# Designing a minibinder against an Acroporidae NLR family protein

A tryptophan on a short strand near the start of the target chain was the landmark of this site, which continued across a loop and onto a helix with a hydrophobic face. The target was NLR family CARD domain-containing protein 3 from Acroporidae, possibly a single domain of it, and the binder was a three-helix design of 77 residues. All structures and binding effects here were computed; no binder was ever made or assayed.

Target sequence: MLVWLPFSHSRFTKELAAVCIESLKTNSTVTKLVLHRCNIDDADAAELAEQLKENSTLTLLELRNNAIGNDGAGALAKGLKENSKLTSLNLSANDIGDVGADALAKELKENSTLTLLDLSVNNIGEVGADALAKGLKENSTLTWLNLSGNAIGNDGADALAKGLKGNTTLTVAGL

Starting binder: PSEIERELEQIIKDFRAVLQNKELTPYEALRRKLELLVRAAKLIRELEGREGDTEYDEYFKRFEREYKREMEENKPQ

Co-folded model of the target and the binder:
């Protein structure tokens, strides 16, 4: 069942997003949460990650166009470690760098439920690309990863190609 | 607080109540959420002076379309 907030940068949009986040621990009917342009920052992402540890119904989480940096990405990675229901995570157009990409890659090494990860339009460079290649080398459940609009470069693309050579399930966009 | 702000604060309370109500059918929950969020979006647009913001308008159209699609999929027979 869908929760999708109308976008805005007002305190009321952020308050509505906070209500959605806090409800995940006890709500058993929400399966899709769309918080596009809700002024979600690292602290909000950390709270959302804590709620994900308790929630068993959410399958789709869209956090496009927020202000999530490395710390928020790291928190979400820890939430994914303890969540076995989320299949789609969109973190496009945030402020995630190599450190955040590494944190996500480490959890994806062991995660067997996420099938779609969108990291487009962030600040991921070749170091983050290498981390993702290493974390996803033996991941067999992720089918789609979007890295377009980052700063991966030729060396990053080469690291991904080499690191994922044996992976037959994953499609990487934005190389 | 302004009248718009008081209305938004009430919408937030009502929205929280919908999310916490375990007795609503999927269709009823979607319908109530749509009504509250449409009202909130219009009030926020007015409060922030976003009339004529085409990106906001297109995003709002997508939002309504997706809610209506989900409601149709959960419509009682």
């Amino acid at each position: 069942m869908l929760v999708w907030l109308p976008f805005s940068h007002s305190r009321f949009t952020k308050e509505l997003a906070a209500v959605c986040i806090e409800s995940l621990k006890t709500n058993s009917t929400v399966t899709k949460l769309v918080l596009h342009r809700c002024n979600i920052d690292d602290a909000d992402a950390a709270e959302l990650a804590e709620q994900l540890k308790e929630n068993s119904t959410l399958t789709l989480l869209e956090l496009r166009n927020n202000a999530i940096g490395n710390d928020g990405a790291g928190a979400l990675a820890k939430g994914l470690k303890e969540n076995s229901k989320l299949t789609s995570l969109n973190l496009s157009a945030n402020d995630i760098g190599d450190v955040g990409a590494d944190a996500l890659a480490k959890e994806l090494k062991e995660n067997s439920t996420l099938t779609l990860l969108d990291l487009s339009v962030n600040n991921i460079g070749e170091v983050g690309a290498d981390a993702l290649a290493k974390g996803l080398k033996e991941n067999s459940t992720l089918t789609w990863l979007n890295l377009s609009g980052n700063a991966i470069g030729n060396d990053g693309a080469d690291a991904l190609a080499k690191g994922l050579k044996g992976n037959t399930t994953l499609t990487v966009a934005g190389l | 607080p302004s009248e718009i702000e008081r209305e938004l604060e009430q919408i937030i309370k009502d929205f929280r109540a919908v999310l916490q109500n375990k007795e609503l059918t999927p269709y009823e929950a979607l319908r109530r959420k749509l009504e509250l969020l449409v009202r909130a979006a219009k009030l926020i647009r007015e409060l922030e002076g976003r009339e004529g913001d085409t990106e906001y308008d297109e995003y709002f159209k997508r939002f309504e379309r997706e809610y209506k699609r989900e409601m149709e999929e959960n419509k009682p027979q």

The binder's first helix lay along the target helix from Phe12 to Ser23. Its second helix crossed target Met1, Leu5 and Pro6, and its third surrounded target Trp4. Each variant was built on the current lead, initially the starting binder, and compared with it. Edited positions are always the binder's.

## 1. Ala29Tyr and Phe63Trp

Ala29Tyr with Phe63Trp gave a predicted loss. Tyr29 kept alanine's contact with target Met1 and added a hydrogen bond to target Asn27. Trp63 still packed against target Trp4 and Pro6, and also bonded to the Trp4 backbone. However, the salt bridges from binder Glu5 to target Arg11 and from binder Glu70 to target Lys32 disappeared. The larger rings may have disturbed the fit, though neither was tried alone.

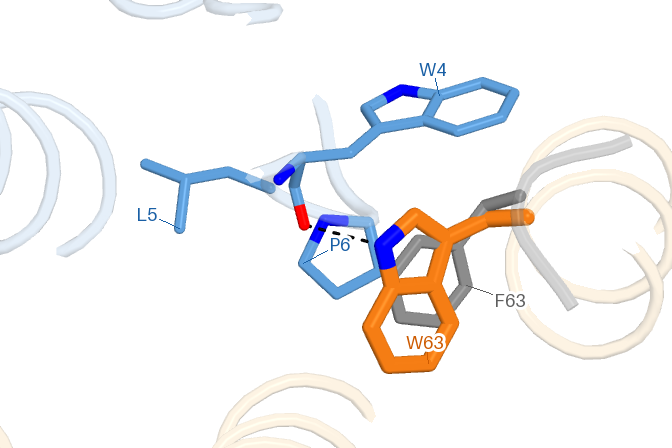
Phe63Trp beside target Trp4, Leu5 and Pro6, with the old side chain gray, the new one orange and target residues blue. Each close-up shows one of several predicted models, with close polar atoms joined by dashes; the text follows the consensus of the predictions, so the two can differ.

## 2. Leu30Met

A predicted loss followed from Leu30Met. Leucine had rested against target Met1, whereas methionine found no stable partner. Nearby, binder Ala29 left Met1 and binder Lys33 lost its hydrogen bond to the target Leu2 backbone. Branched leucine probably held this end of the strand better than a more flexible chain could.

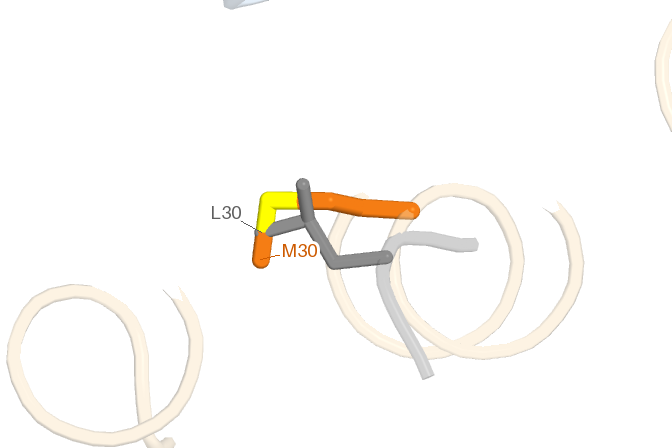
Leu30Met, with the old binder superposed on the new pose and no target residue near enough to show.

## 3. Lys22Glu and Ile44Gln

Together, Lys22Glu and Ile44Gln produced a predicted loss. Loop residue Lys22 had only grazed target Thr26, and glutamate made no lasting contact. In the second helix, Gln44 exchanged isoleucine's packing on target Phe12 for a hydrogen bond to target Thr13. Putting a polar group into a hydrophobic patch was a plausible cause, but the charge reversal could also have contributed.

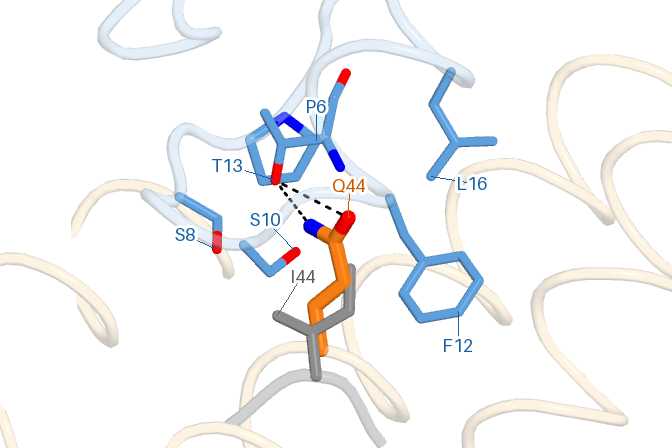
Ile44Gln among target Pro6, Ser8, Ser10, Phe12, Thr13 and Leu16.

## 4. Leu19Arg and Tyr67Phe

The predicted loss from Leu19Arg and Tyr67Phe was large. Leu19 had packed on target Val19 and Ser23 while its backbone bonded to target Asn27; arginine instead formed a salt bridge with target Glu22. Tyr67 had covered target Leu2 and Trp4 and hydrogen-bonded to the Trp4 backbone. Phenylalanine, lacking the hydroxyl, kept none of this, and the binder shifted on the target.

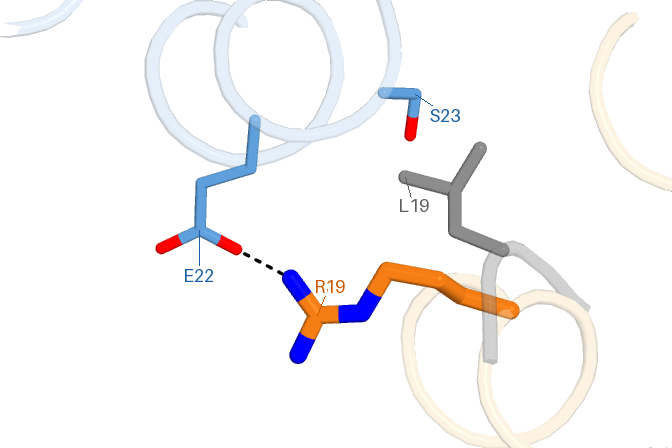
Leu19Arg near target Glu22 and Ser23, with the old binder superposed on the new pose.

## 5. Tyr67Leu

On its own, Tyr67Leu brought a predicted loss. Leucine did not stay in touch with target Leu2 or Trp4 and could not supply the hydrogen bond. Since phenylalanine had also come away, hydrophobicity alone seemed insufficient here: tyrosine's hydroxyl probably helped fasten its ring to the strand.

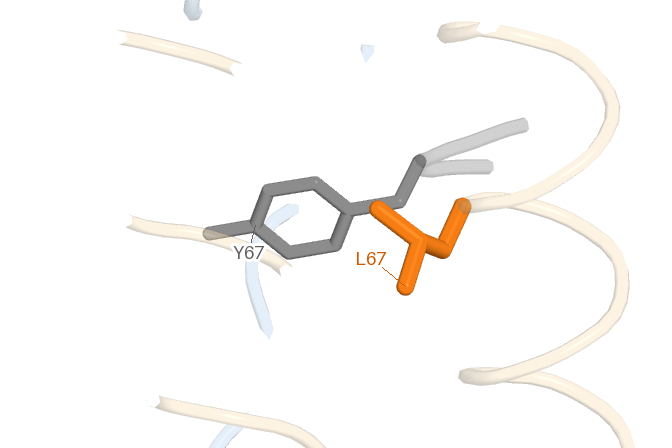
Leu at position 67 replacing Tyr, with the old binder superposed on the new pose and no target residue within drawing range.

## 6. Leu19Ser and Tyr67Pro

Pairing Leu19Ser with Tyr67Pro led to a large predicted loss. Serine merely brushed target Ser23 and Thr26, proline had no stable target contact, and the binder settled in a different position. Both edits removed packing and a hydrogen bond, and proline may also have distorted the third helix.

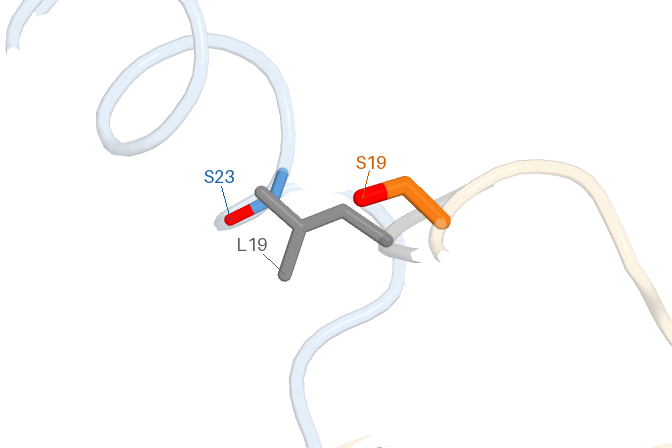
Leu19Ser next to target Ser23, with the old binder superposed on the new pose.

## 7. Phe15Leu and Glu66Pro

Phe15Leu combined with Glu66Pro came out as a large predicted loss. Phe15 had sat against target Leu5, Leu16 and Cys20, while leucine only skimmed Leu16 and Val19. Glu66 had packed on target Trp4, and proline met target Leu2 instead. Proline lacks the amide hydrogen a helix needs, so it may have bent the segment around Trp4, but this variant could not separate the edits.

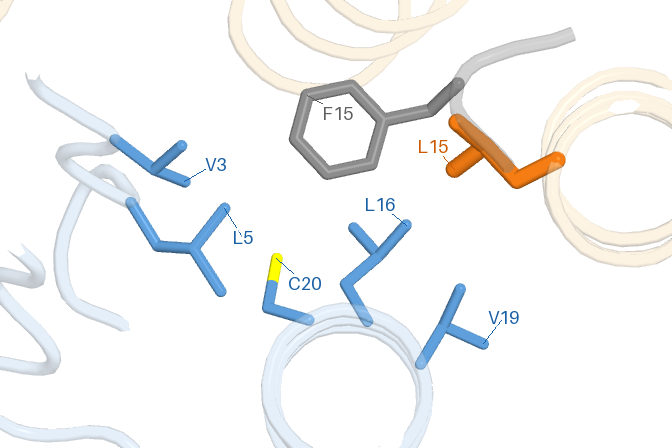
Phe15Leu, shown with target Val3, Leu5, Leu16, Val19 and Cys20.

## 8. Tyr56Phe

Tyr56Phe registered a predicted loss. Tyrosine in the third helix had packed against target Phe7, and phenylalanine moved to target Pro6. Binder Phe15 also slid from target Leu5 and Leu16 toward Val19. No hydrogen bond from Tyr56 to the target had been modelled, so the contacts did not clearly explain why its hydroxyl mattered.

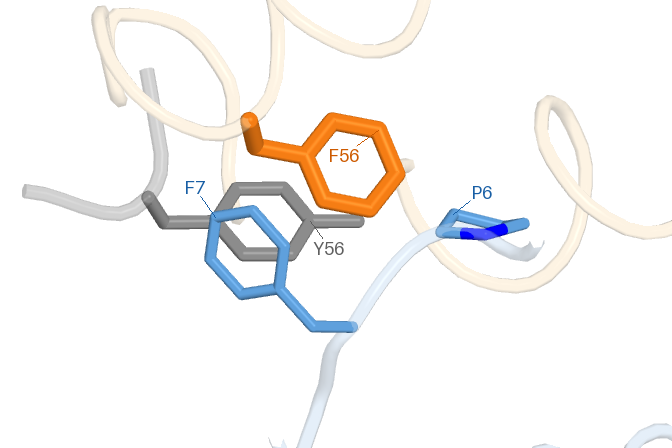
Tyr56Phe alongside target Pro6 and Phe7.

## 9. Glu5Ser

Shortening the side chain with Glu5Ser meant a predicted loss. Serine still touched target Phe12 but could not reproduce glutamate's salt bridge to target Arg11, and packing rearranged further along the first helix. The missing charge may have been responsible, as may serine's weaker tendency to form helices.

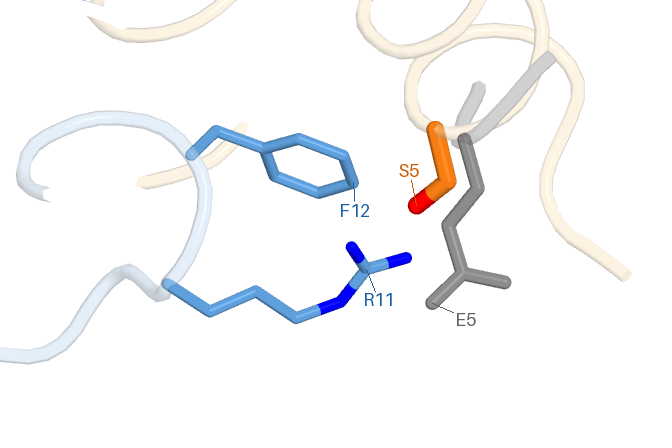
Glu5Ser facing target Arg11 and Phe12.

## 10. Phe15Leu

Alone, Phe15Leu left predicted binding about the same. Leucine gave up the ring's contacts with target Leu5, Leu16 and Cys20 and packed on target Val19, apparently an adequate substitute. This pointed to Glu66Pro, or its combination with Phe15Leu, as the source of the loss in variant 7. The current lead kept Phe15.

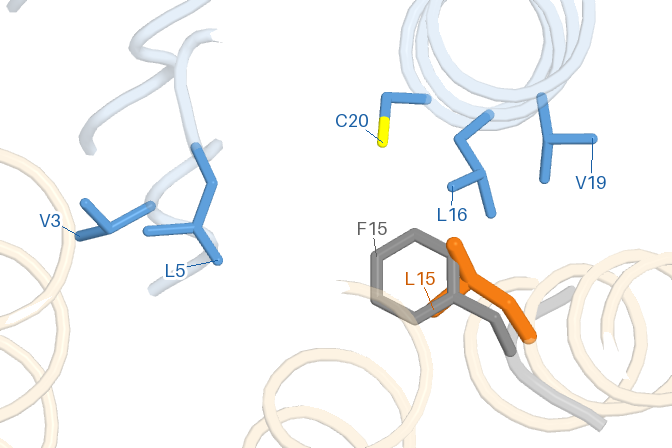
The single Phe15Leu edit amid target Val3, Leu5, Leu16, Val19 and Cys20.

## 11. Ala41Gly and Phe63Met

Ala41Gly and Phe63Met yielded a predicted gain. Alanine had packed on target Pro6, whereas glycine only grazed target Phe7. Methionine preserved phenylalanine's contacts with target Trp4 and Pro6. Around them, binder Leu37 and Ala40 picked up Phe7, and binder Phe15 reached target Val3. Less bulk may have let the target loop settle against the second helix, although neither edit could be credited individually. Both were carried into the current lead.

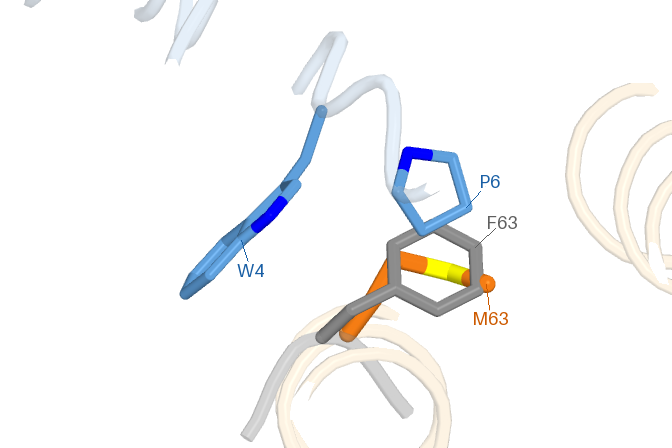
Phe63Met against target Trp4 and Pro6.

## 12. Arg16Leu

Neither a predicted gain nor a loss emerged from Arg16Leu. Leucine maintained arginine's packing on target Val19 but forfeited the salt bridge to target Glu22, while binder Phe15 regained contact with target Cys20. The bridge seemed dispensable, perhaps because water competes for charges at an interface edge. Arg16 was retained.

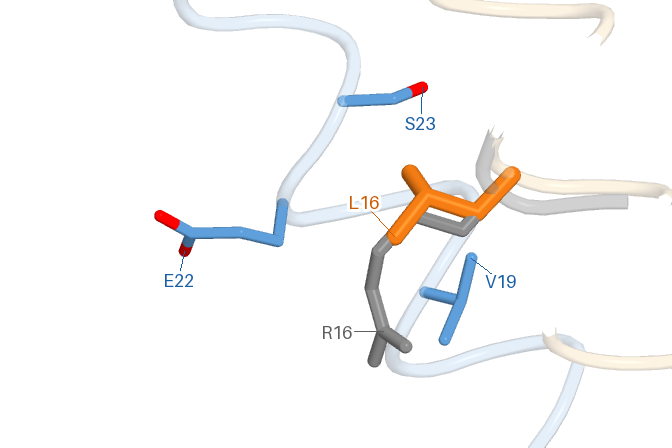
Arg16Leu near target Val19, Glu22 and Ser23.

## 13. Leu19Gly and Leu30Tyr

With Leu19Gly and Leu30Tyr, the result was a large predicted loss. In the current lead, Leu19 had packed on target Cys20 and Ser23 and bonded through its backbone to Asn27; glycine sustained none of these. Tyr30 kept leucine's contacts with target Met1 and Leu2 and added a bond to the Leu2 backbone. The emptied position 19 was the likelier culprit, though the edits were not separated.

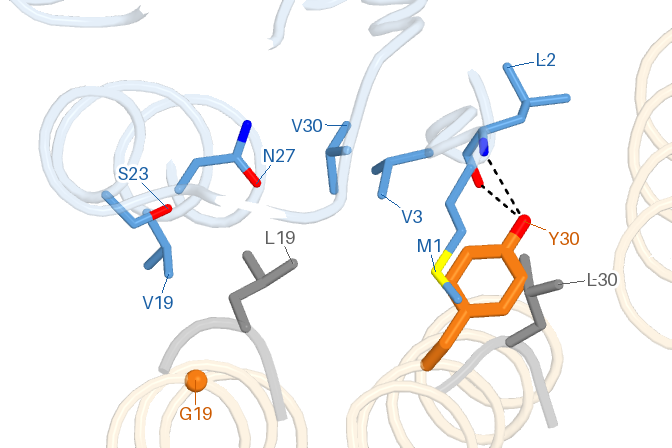
Leu19Gly and Leu30Tyr with target Met1, Leu2, Val3, Val19, Ser23, Asn27 and Val30.

## 14. Lys33Gln

Lys33Gln delivered a predicted gain. Lysine had hydrogen-bonded to the target Leu2 backbone, whereas glutamine lay only lightly against target Met1, Leu2 and Val3. Binder Glu70 lost its own bond to that backbone too. The contacts did not account for the gain; possibly a neutral side chain was cheaper to shield from water beside this hydrophobic strand. The edit joined the current lead.

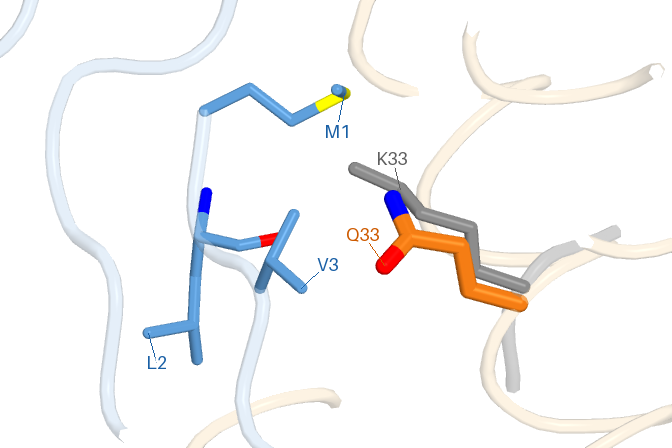
Lys33Gln beside target Met1, Leu2 and Val3.

## 15. Leu19Tyr

The outcome of Leu19Tyr was a predicted loss. Tyrosine retained leucine's contacts, extended its packing to target Val3, Asn27 and Val30, and bonded to the target Cys20 backbone. Binder Phe15, however, lost Val3. The ring may have crowded its neighbor, so broader contact need not have meant a better fit. Every variant that replaced Leu19, whether with a smaller or larger residue, had fared worse.

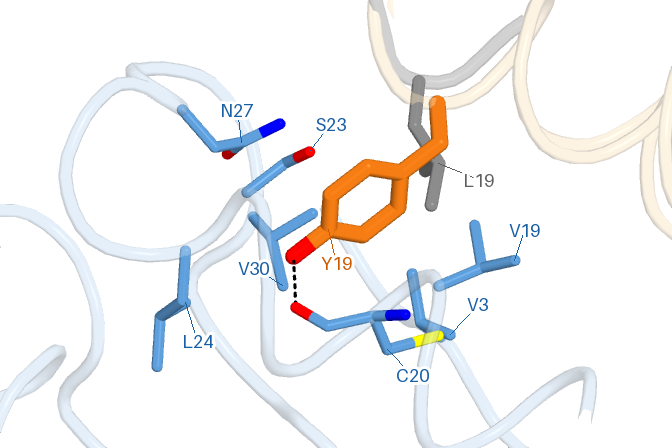
Leu19Tyr surrounded by target Val3, Val19, Cys20, Ser23, Leu24, Asn27 and Val30.

## 16. Leu8Ser and Arg62Phe

Leu8Ser plus Arg62Phe resulted in a predicted loss. Each new residue kept the old partner, target Phe12 for Ser8 and target Trp4 for Phe62. Binder Leu47 came away from Phe12, though, and binder Arg50 lost its bond to the target Ser8 backbone. Serine probably covered Phe12 less well than leucine, but an effect of Phe62 could not be excluded.

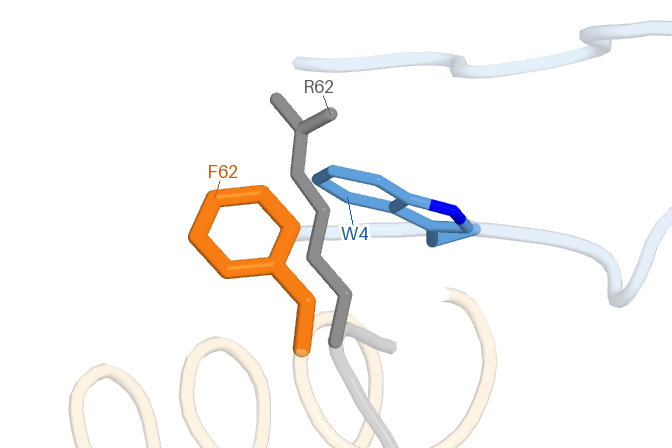
Arg62Phe next to target Trp4.

## The resulting design and what the target favored

The best design was variant 14, carrying Lys33Gln, Ala41Gly and Phe63Met. It showed a large predicted gain over the start, with a confidently modelled interface.

Final binder: PSEIERELEQIIKDFRAVLQNKELTPYEALRRQLELLVRAGKLIRELEGREGDTEYDEYFKRMEREYKREMEENKPQ

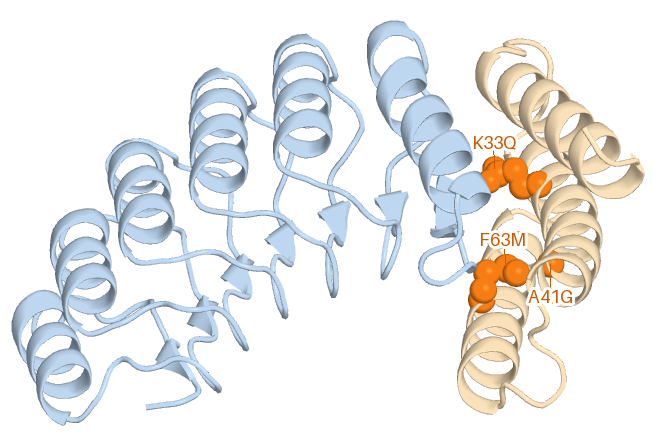
The whole final complex, with the target pale blue, the binder pale orange and side chains that differ from the start as orange spheres.

The predictions favored enclosing target Trp4 with binder Tyr59, Arg62, Met63, Glu66 and Tyr67. Position 67 appeared to need both a ring and a hydrogen-bonding group. Target Pro6 and Phe7 were covered by binder Leu37, Ala40, Ile44 and Phe60, with the pairing of Gly41 and Met63 preferred nearby and tyrosine preferred over phenylalanine at 56. At the strand's start, leucine suited position 30, and neutral glutamine outperformed lysine at 33.

Along the target helix, the models favored leucine at binder position 19 and accepted phenylalanine or leucine at 15, while Leu8 and Leu47 covered target Phe12. Salt bridges were less decisive: the one from Arg16 was expendable, and although glutamate beat serine at position 5, its bridge was absent from the final model. The predictions argued against proline in the third helix, polar replacements for hydrophobic packing residues, and bulky rings that added contacts while displacing those of their neighbors.